Side-chain chemistry at a minibinder interface with a GSCFA domain

The site on this target, a GSCFA domain-containing protein from Pseudomonadota, posed a problem of mixed chemistry. Built mostly from loops, it set acidic and basic side chains and backbone polar groups among nonpolar residues, so a binder had to cover hydrophobic surface while compensating polar groups for the water they lost. All structures described here were computed models of the two proteins together, and every binding outcome was a prediction drawn from them.

The target sequence was: MTDIAGAEAFSGALKNKVRKYPNREDPRWREGMIFPKVTPSFALAPGESVFTIGSCFARNVEKALLARGLKVPTAHFTAPNDEAPGEPNRILNQYNPGTMLQCVRGIGAPVDRKGLYPVAGNAVLDCLLATGSRPVSARRGRERRQQIRDLYAAGLETSGIVVVTLGLVEAWYDNDAEVYLNEAPSHTLLKEHPHRFLFRQLTLSQCQALVFEMLEHLIEGGRRKVVLTVSPVPLQVTFAGGDATIRNAYSKSILRVVAELAATEFPEVDYFPSYEIITTLGLTGFGQDNVHVRPAIVDQVIGYMTSCYVA

The 72-residue starting minibinder was: SSKYITPEELKAIVDEYIEVGQLKYDELHQHGAFDGIPIDSPAFKQILKNLKEFIIAEMNAEIAKFQKEKQQ

Predicted starting complex, target first:
Amino acid sequence: MTDIAGAEAFSGALKNKVRKYPNREDPRWREGMIFPKVTPSFALAPGESVFTIGSCFARNVEKALLARGLKVPTAHFTAPNDEAPGEPNRILNQYNPGTMLQCVRGIGAPVDRKGLYPVAGNAVLDCLLATGSRPVSARRGRERRQQIRDLYAAGLETSGIVVVTLGLVEAWYDNDAEVYLNEAPSHTLLKEHPHRFLFRQLTLSQCQALVFEMLEHLIEGGRRKVVLTVSPVPLQVTFAGGDATIRNAYSKSILRVVAELAATEFPEVDYFPSYEIITTLGLTGFGQDNVHVRPAIVDQVIGYMTSCYVA
Amino acid sequence: SSKYITPEELKAIVDEYIEVGQLKYDELHQHGAFDGIPIDSPAFKQILKNLKEFIIAEMNAEIAKFQKEKQQ
């Protein structure tokens, strides 16, 4: 129930110094950006361990946390260069709530082979990973999954705080294996199995159910706190049909609503407004592709997050 | 009618896989495969090489399957 007594609402507004949308004289407006007031319900202690889960924006959060002396288990993940050229922990990126839930739900169970698909050269493609453009041996695929699962188990065991970055609501689903995929199956696989794989644009209720179950696992009965954010990086490719810009607005709206519901339902969950900061800045905050946020802007947004949470 | 793939059939498969390659490149870009990686770097070249090798292998498998079916 979201109703509050009218007298209570009015009294709350009288006390709320940030009730008005900020103009350019407001202290929340600085350097051309609006920084909404954040009221942390918990703090990061010096040297505390923080686990990160989500889209590519999570990697930017890791860098800022490391720069402030915090421990970030996900930042130290490594993989062979030919599997993850450049920064190997990008292999950890998860883009839809289904695959994010699967990463935490599987802790404590043996890895399986769902989402490993045979391809040419006696190799498999791992569609539970975002960087699965390089096939590997079946043995290496299972070994890598175990390494990632061990990272989640050990990292969450030692971390009292998790940063969750929600990315997209467009997801691929293997209906036979009953698993969400983190990238589209290969063209050949889709042609050979025309009814096995589903494209799923998550409804609000589906997205809520997946995110809420994931949060229950992360909170673990009050053991952990969560900073929940929506990635400002837009959907670049839509499989839902129509224009990607319209589909992105839909995706982010669903995720923003789910984040609101989560922060209301779980006292352990704080919402951080990275999406609002960057989208109210507009396209000048993005690089030439209109997709990736300029590094200076990322630094300011993540700097704001850490200043709110680090005592 | 032919027992072998024709130039027109081969071209159709090749054209299809060029578009598949572009779509997969766009998906990799969405998923941050190229983030912070300079275009002239060894890492960028490796990601492109991996993609090209994957797409070519899939295309060759399609061509081989198509040829096998024509001979049945």
């Amino acid at each position: 129930m979201t109703d509050i007594a009218g007298a209570e609402a009015f009294s709350g507004a009288l006390k709320n110094k940030v009730r008005k949308y900020p103009n350019r004289e407001d202290p929340r407006w600085r350097e051309g950006m609006i920084f909404p007031k954040v009221t942390p319900s918990f703090a990061l202690a010096p040297g505390e361990s923080v686990f990160t889960i989500g889209s590519c924006f999570a990697r930017n959060v890791e860098k800022a946390l490391l720069a402030r002396g915090l421990k970030v288990p996900t930042a130290h993940f490594t993989a062979p260069n030919d599997e993850a050229p450049g920064e190997p922990n990008r292999i950890l990126n998860q883009y839809n709530p289904g695959t994010m839930l699967q990463c935490v739900r599987g802790i404590g169970a043996p890895v399986d082979r769902k989402g490993l698909y045979p391809v040419a050269g006696n190799a498999v493609l791992d569609c539970l990973l975002a960087t699965g453009s390089r096939p590997v041996s079946a043995r290496r695929g299972r070994e890598r999954r175990q390494q990632i699962r061990d990272l989640y188990a050990a990292g969450l065991e030692t971390s009292g705080i998790v940063v969750v970055t929600l990315g997209l609501v467009e997801a691929w689903y293997d209906n036979d294996a009953e698993v969400y995929l983190n990238e589209a199956p290969s063209h050949t696989l889709l042609k050979e199995h025309p009814h096995r794989f589903l494209f799923r644009q998550l409804t609000l209720s589906q997205c809520q159910a997946l995110v809420f179950e994931m949060l229950e696992h992360l909170i673990e009965g009050g053991r952990r706190k969560v900073v929940l954010t929506v990635s400002p990086v837009p959907l670049q490719v839509t499989f839902a049909g129509g224009d990607a810009t319209i589909r992105n607005a839909y995706s982010k709206s669903i995720l923003r609503v789910v984040a609101e519901l989560a922060a209301t339902e779980f006292p352990e969950v704080d919402y951080f407004p990275s999406y609002e900061i960057i989208t109210t800045l507009g396209l000048t905050g993005f690089g030439q592709d209109n997709v990736h946020v300029r590094p200076a802007i990322v630094d300011q947004v993540i700097g704001y997050m850490t200043s709110c949470y680090v005592a | 009618s032919s027992k072998y793939i024709t130039p027109e059939e081969l071209k159709a498969i090749v054209d299809e896989y060029i578009e598949v390659g572009q779509l997969k490149y766009d998906e990799l870009h969405q998923h941050g495969a190229f983030d912070g990686i300079p275009i002239d770097s060894p890492a960028f070249k490796q990601i492109l090489k991996n993609l090209k090798e994957f797409i070519i292998a899939e295309m060759n498998a399609e061509i081989a399957k198509f040829q096998k079916e024509k001979q049945q």

Each step made one substitution in the baseline, the best design up to that point.

The first step changed binder glutamate 58 to valine, at a position in the second helix that hydrogen-bonded to target Ser186. The substitution was predicted to destabilize the complex greatly, and the binder could no longer be placed reliably. Valine probably lacked both the reach and the polarity needed there.

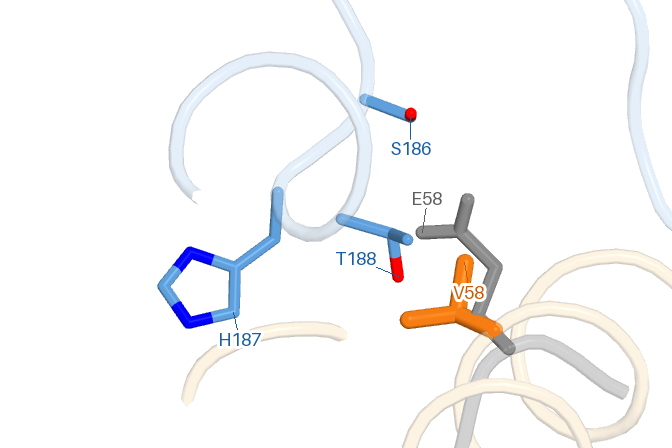
Glutamate 58 to valine near target Ser186, His187 and Thr188, with the old side chain in gray, the new one in orange and target residues in blue. In every panel, a dashed line is a polar contact in that particular model; the description keeps to bonds found in a majority of the models.

In the first helix, binder tyrosine 17, which rested against target His187, was changed to methionine. This variant ranked far worse and gave no dependable binding geometry. A flexible chain may have been a poor replacement for a flat ring against histidine.

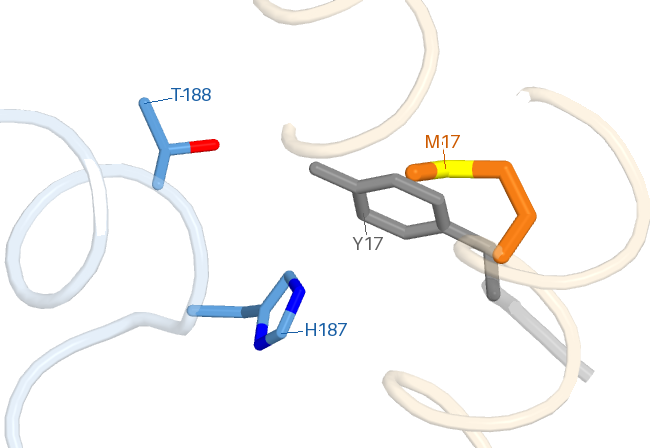
Tyrosine 17 to methionine beside target His187 and Thr188.

The next step took phenylalanine 34 to glutamine, late in the binder's first helix, where the ring had no consistent target contact. The change was predicted to stabilize the complex and entered the baseline. Gln34 lay against target Tyr95, Leu168 and Val233, hydrogen-bonded to the Val233 backbone, and formed a main-chain hydrogen bond with that of Cys56. Its amide plausibly satisfied polar groups that a phenyl ring could not, although neighboring contacts also rearranged.

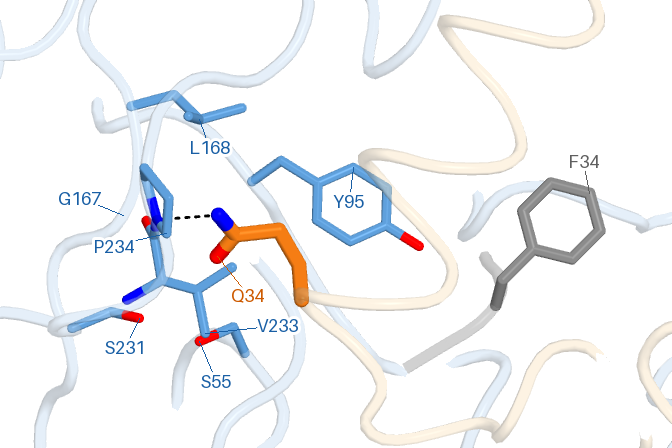
Phenylalanine 34 to glutamine among target residues including Tyr95, Leu168 and Val233.

In this new baseline, binder aspartate 35 formed a salt bridge with target Arg90 and hydrogen bonds with Asn93 and Tyr95. Changing it to valine was expected to hurt severely. No trustworthy pose emerged, probably because a hydrocarbon side chain could not sustain that polar network.

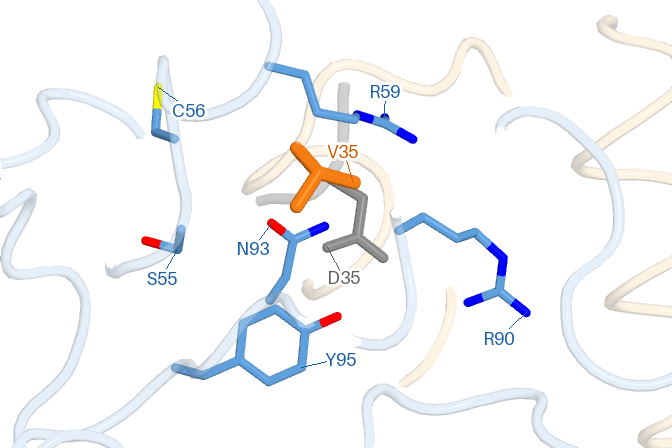
Aspartate 35 to valine near target Arg90, Asn93 and Tyr95.

Binder position 17, next to target His187, was then altered from tyrosine to phenylalanine. The ranking was essentially unchanged, and tyrosine stayed. Phe17 still leaned on His187, while binder Lys65 gained a salt bridge to target Glu192. Together with the methionine result, this suggested that the ring mattered more than its hydroxyl.

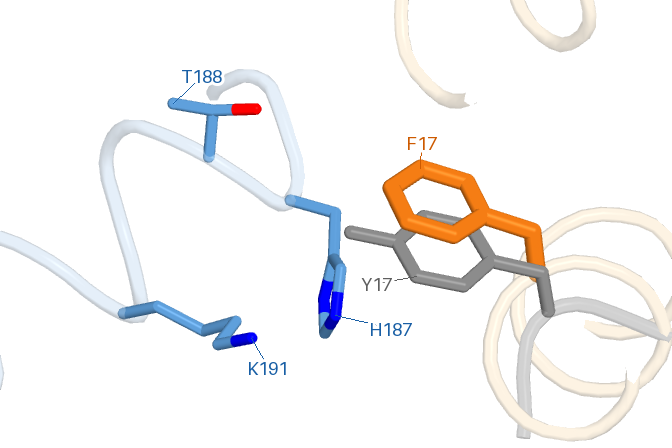
Tyrosine 17 to phenylalanine beside target His187, Thr188 and Lys191.

Isoleucine 37 to serine altered a binder loop residue that lay against target Arg90 and hydrogen-bonded through its backbone to His292. A large destabilization was predicted, with the binder's placement left uncertain. Serine could in principle make the same backbone bond, so the loss of nonpolar bulk was the likelier cause.

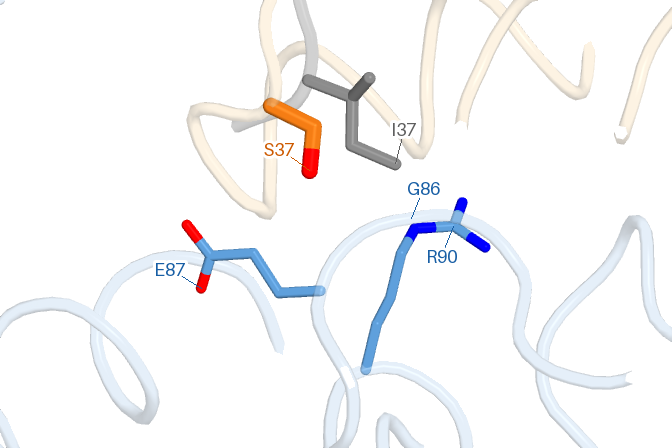
Isoleucine 37 to serine near target Gly86, Glu87 and Arg90.

The adjacent loop residue, proline 38, only grazed target His292 and was changed to arginine. The variant ranked far worse and could not be docked convincingly. So slight a contact did not explain this, though proline may have held the loop in shape.

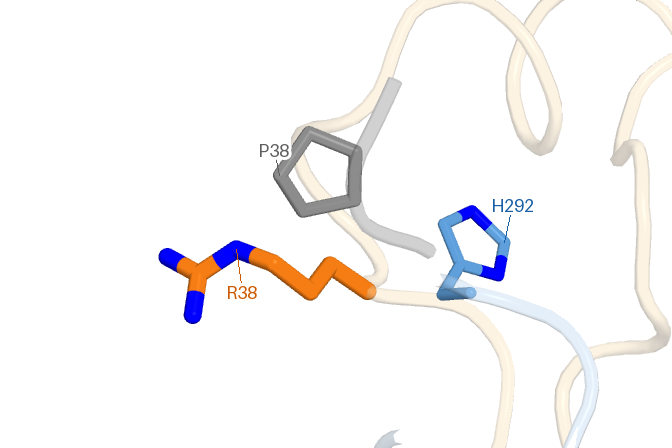
Proline 38 to arginine beside target His292.

Glycine 32 to serine, in the binder's first helix, involved another residue in marginal contact with target His292. It was expected to help and was carried forward. Ser32 hydrogen-bonded to His292 through both backbone and side chain, which probably outweighed the loss, in this model, of the bond from binder Gln34 to target Val233.

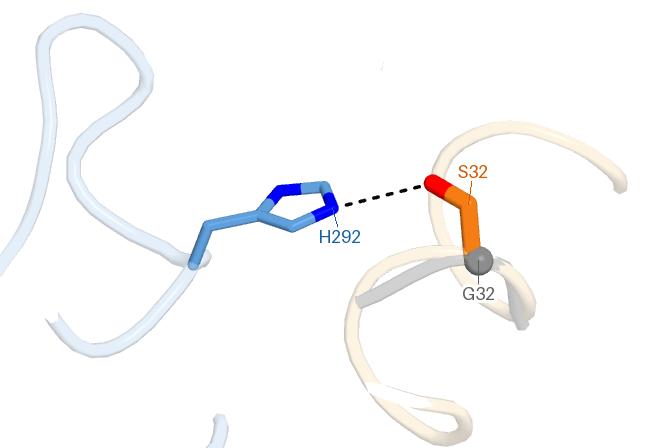
Glycine 32 to serine beside target His292.

In the second helix, binder isoleucine 47, which touched target Pro85 and Gly132, was changed to methionine. The design ranked better and became the baseline. Met47 kept those contacts and also reached target Arg90, presumably because its unbranched chain extended farther.

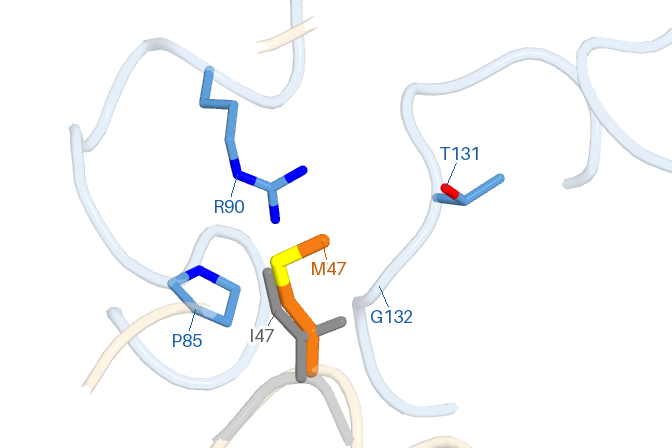
Isoleucine 47 to methionine among target Pro85, Arg90, Thr131 and Gly132.

Histidine 31 to glycine removed a side chain in the binder's first helix that sat against target Tyr95, Thr131 and Glu183 and hydrogen-bonded to Thr131 and the Asn182 backbone. This was predicted to destabilize the complex strongly. Gly31 scarcely met Tyr95 and Thr131, and the salt bridge from binder Lys24 to target Glu183 disappeared. An unfilled space and a more flexible helix may both have contributed.

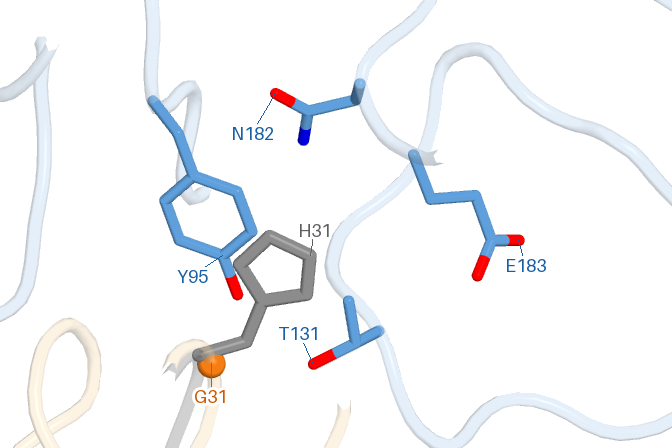
Histidine 31 to glycine among target Tyr95, Thr131, Asn182 and Glu183.

The same histidine, with its contacts intact in the baseline, was next changed to arginine. The prediction was about level, and histidine was retained. Arg31 lay against target Tyr95 and formed a salt bridge with Glu183, while binder Lys24 lost its own. The position apparently accepted either large polar side chain, with arginine merely exchanging one ion pair for another.

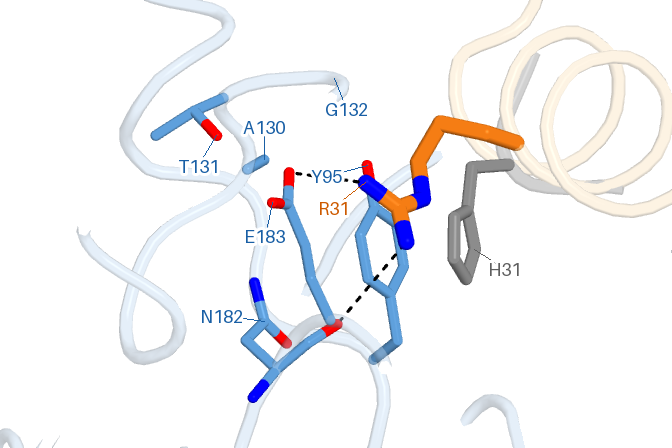
Histidine 31 to arginine near target Tyr95, Thr131, Asn182 and Glu183.

Glutamate 62 to tryptophan replaced a residue in the binder's second helix that formed a salt bridge with target Lys191. It was expected neither to help nor to hurt appreciably, and was not adopted. The indole spread over target Thr188, Lys191 and Glu192, so added packing may have offset the lost charge pairing.

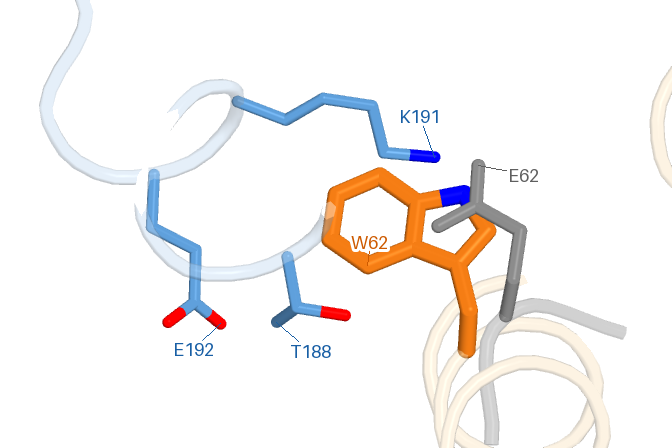
Glutamate 62 to tryptophan beside target Thr188, Lys191 and Glu192.

On the same helix, asparagine 50 was changed to aspartate. The amide had hydrogen-bonded to the backbones of target Asp82 and Gly132 while touching Ser133 and Arg134. The variant ranked worse. Asp50 gained a salt bridge with Arg134 but lost those backbone bonds, probably because a carboxylate cannot donate hydrogen bonds to carbonyl oxygens.

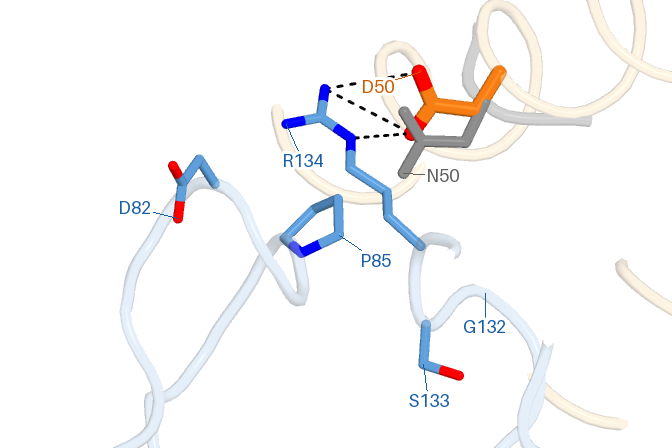
Asparagine 50 to aspartate near target Asp82, Gly132, Ser133 and Arg134.

Alanine 57 to aspartate, also in the binder's second helix, changed a residue that only brushed target Ala120. The ranking hardly moved, and the baseline stood. Asp57 remained just as peripheral, and its charge presumably stayed in water.

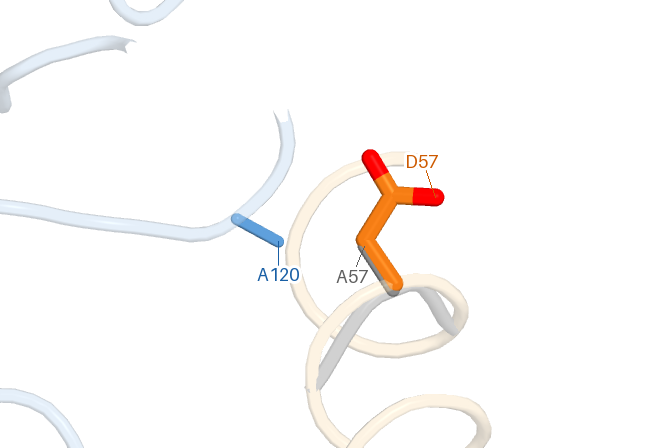
Alanine 57 to aspartate beside target Ala120.

The best design combined phenylalanine 34 to glutamine, glycine 32 to serine and isoleucine 47 to methionine. It ranked far better than the start, and its confidently modeled interface included the bond from binder Gln34 to the target Val233 backbone.

Its sequence was: SSKYITPEELKAIVDEYIEVGQLKYDELHQHSAQDGIPIDSPAFKQMLKNLKEFIIAEMNAEIAKFQKEKQQ

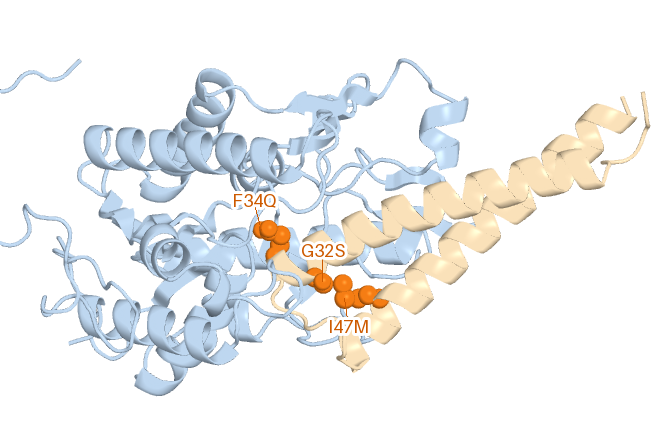
The final complex, with the target in pale blue, the binder in pale orange and the substituted side chains as orange spheres.

Overall, the predictions favored a polar cluster late in the binder's first helix: histidine or arginine at 31 near target Glu183, serine at 32 for His292, glutamine at 34 for the Val233 backbone, and aspartate at 35 for Arg90, Asn93 and Tyr95. Elsewhere on the binder they favored an aromatic ring at 17, isoleucine and proline at loop positions 37 and 38, a long nonpolar chain at 47, a hydrogen-bond-donating amide at 50 and glutamate at 58. Positions 57 and 62 tolerated the substitutions tried. The changes predicted to be worth avoiding were valine in place of the acids at 35 and 58, loss of the ring at 17 or of bulk at 31 and 37, arginine at 38, and a negative charge at 50, even with a target arginine close by.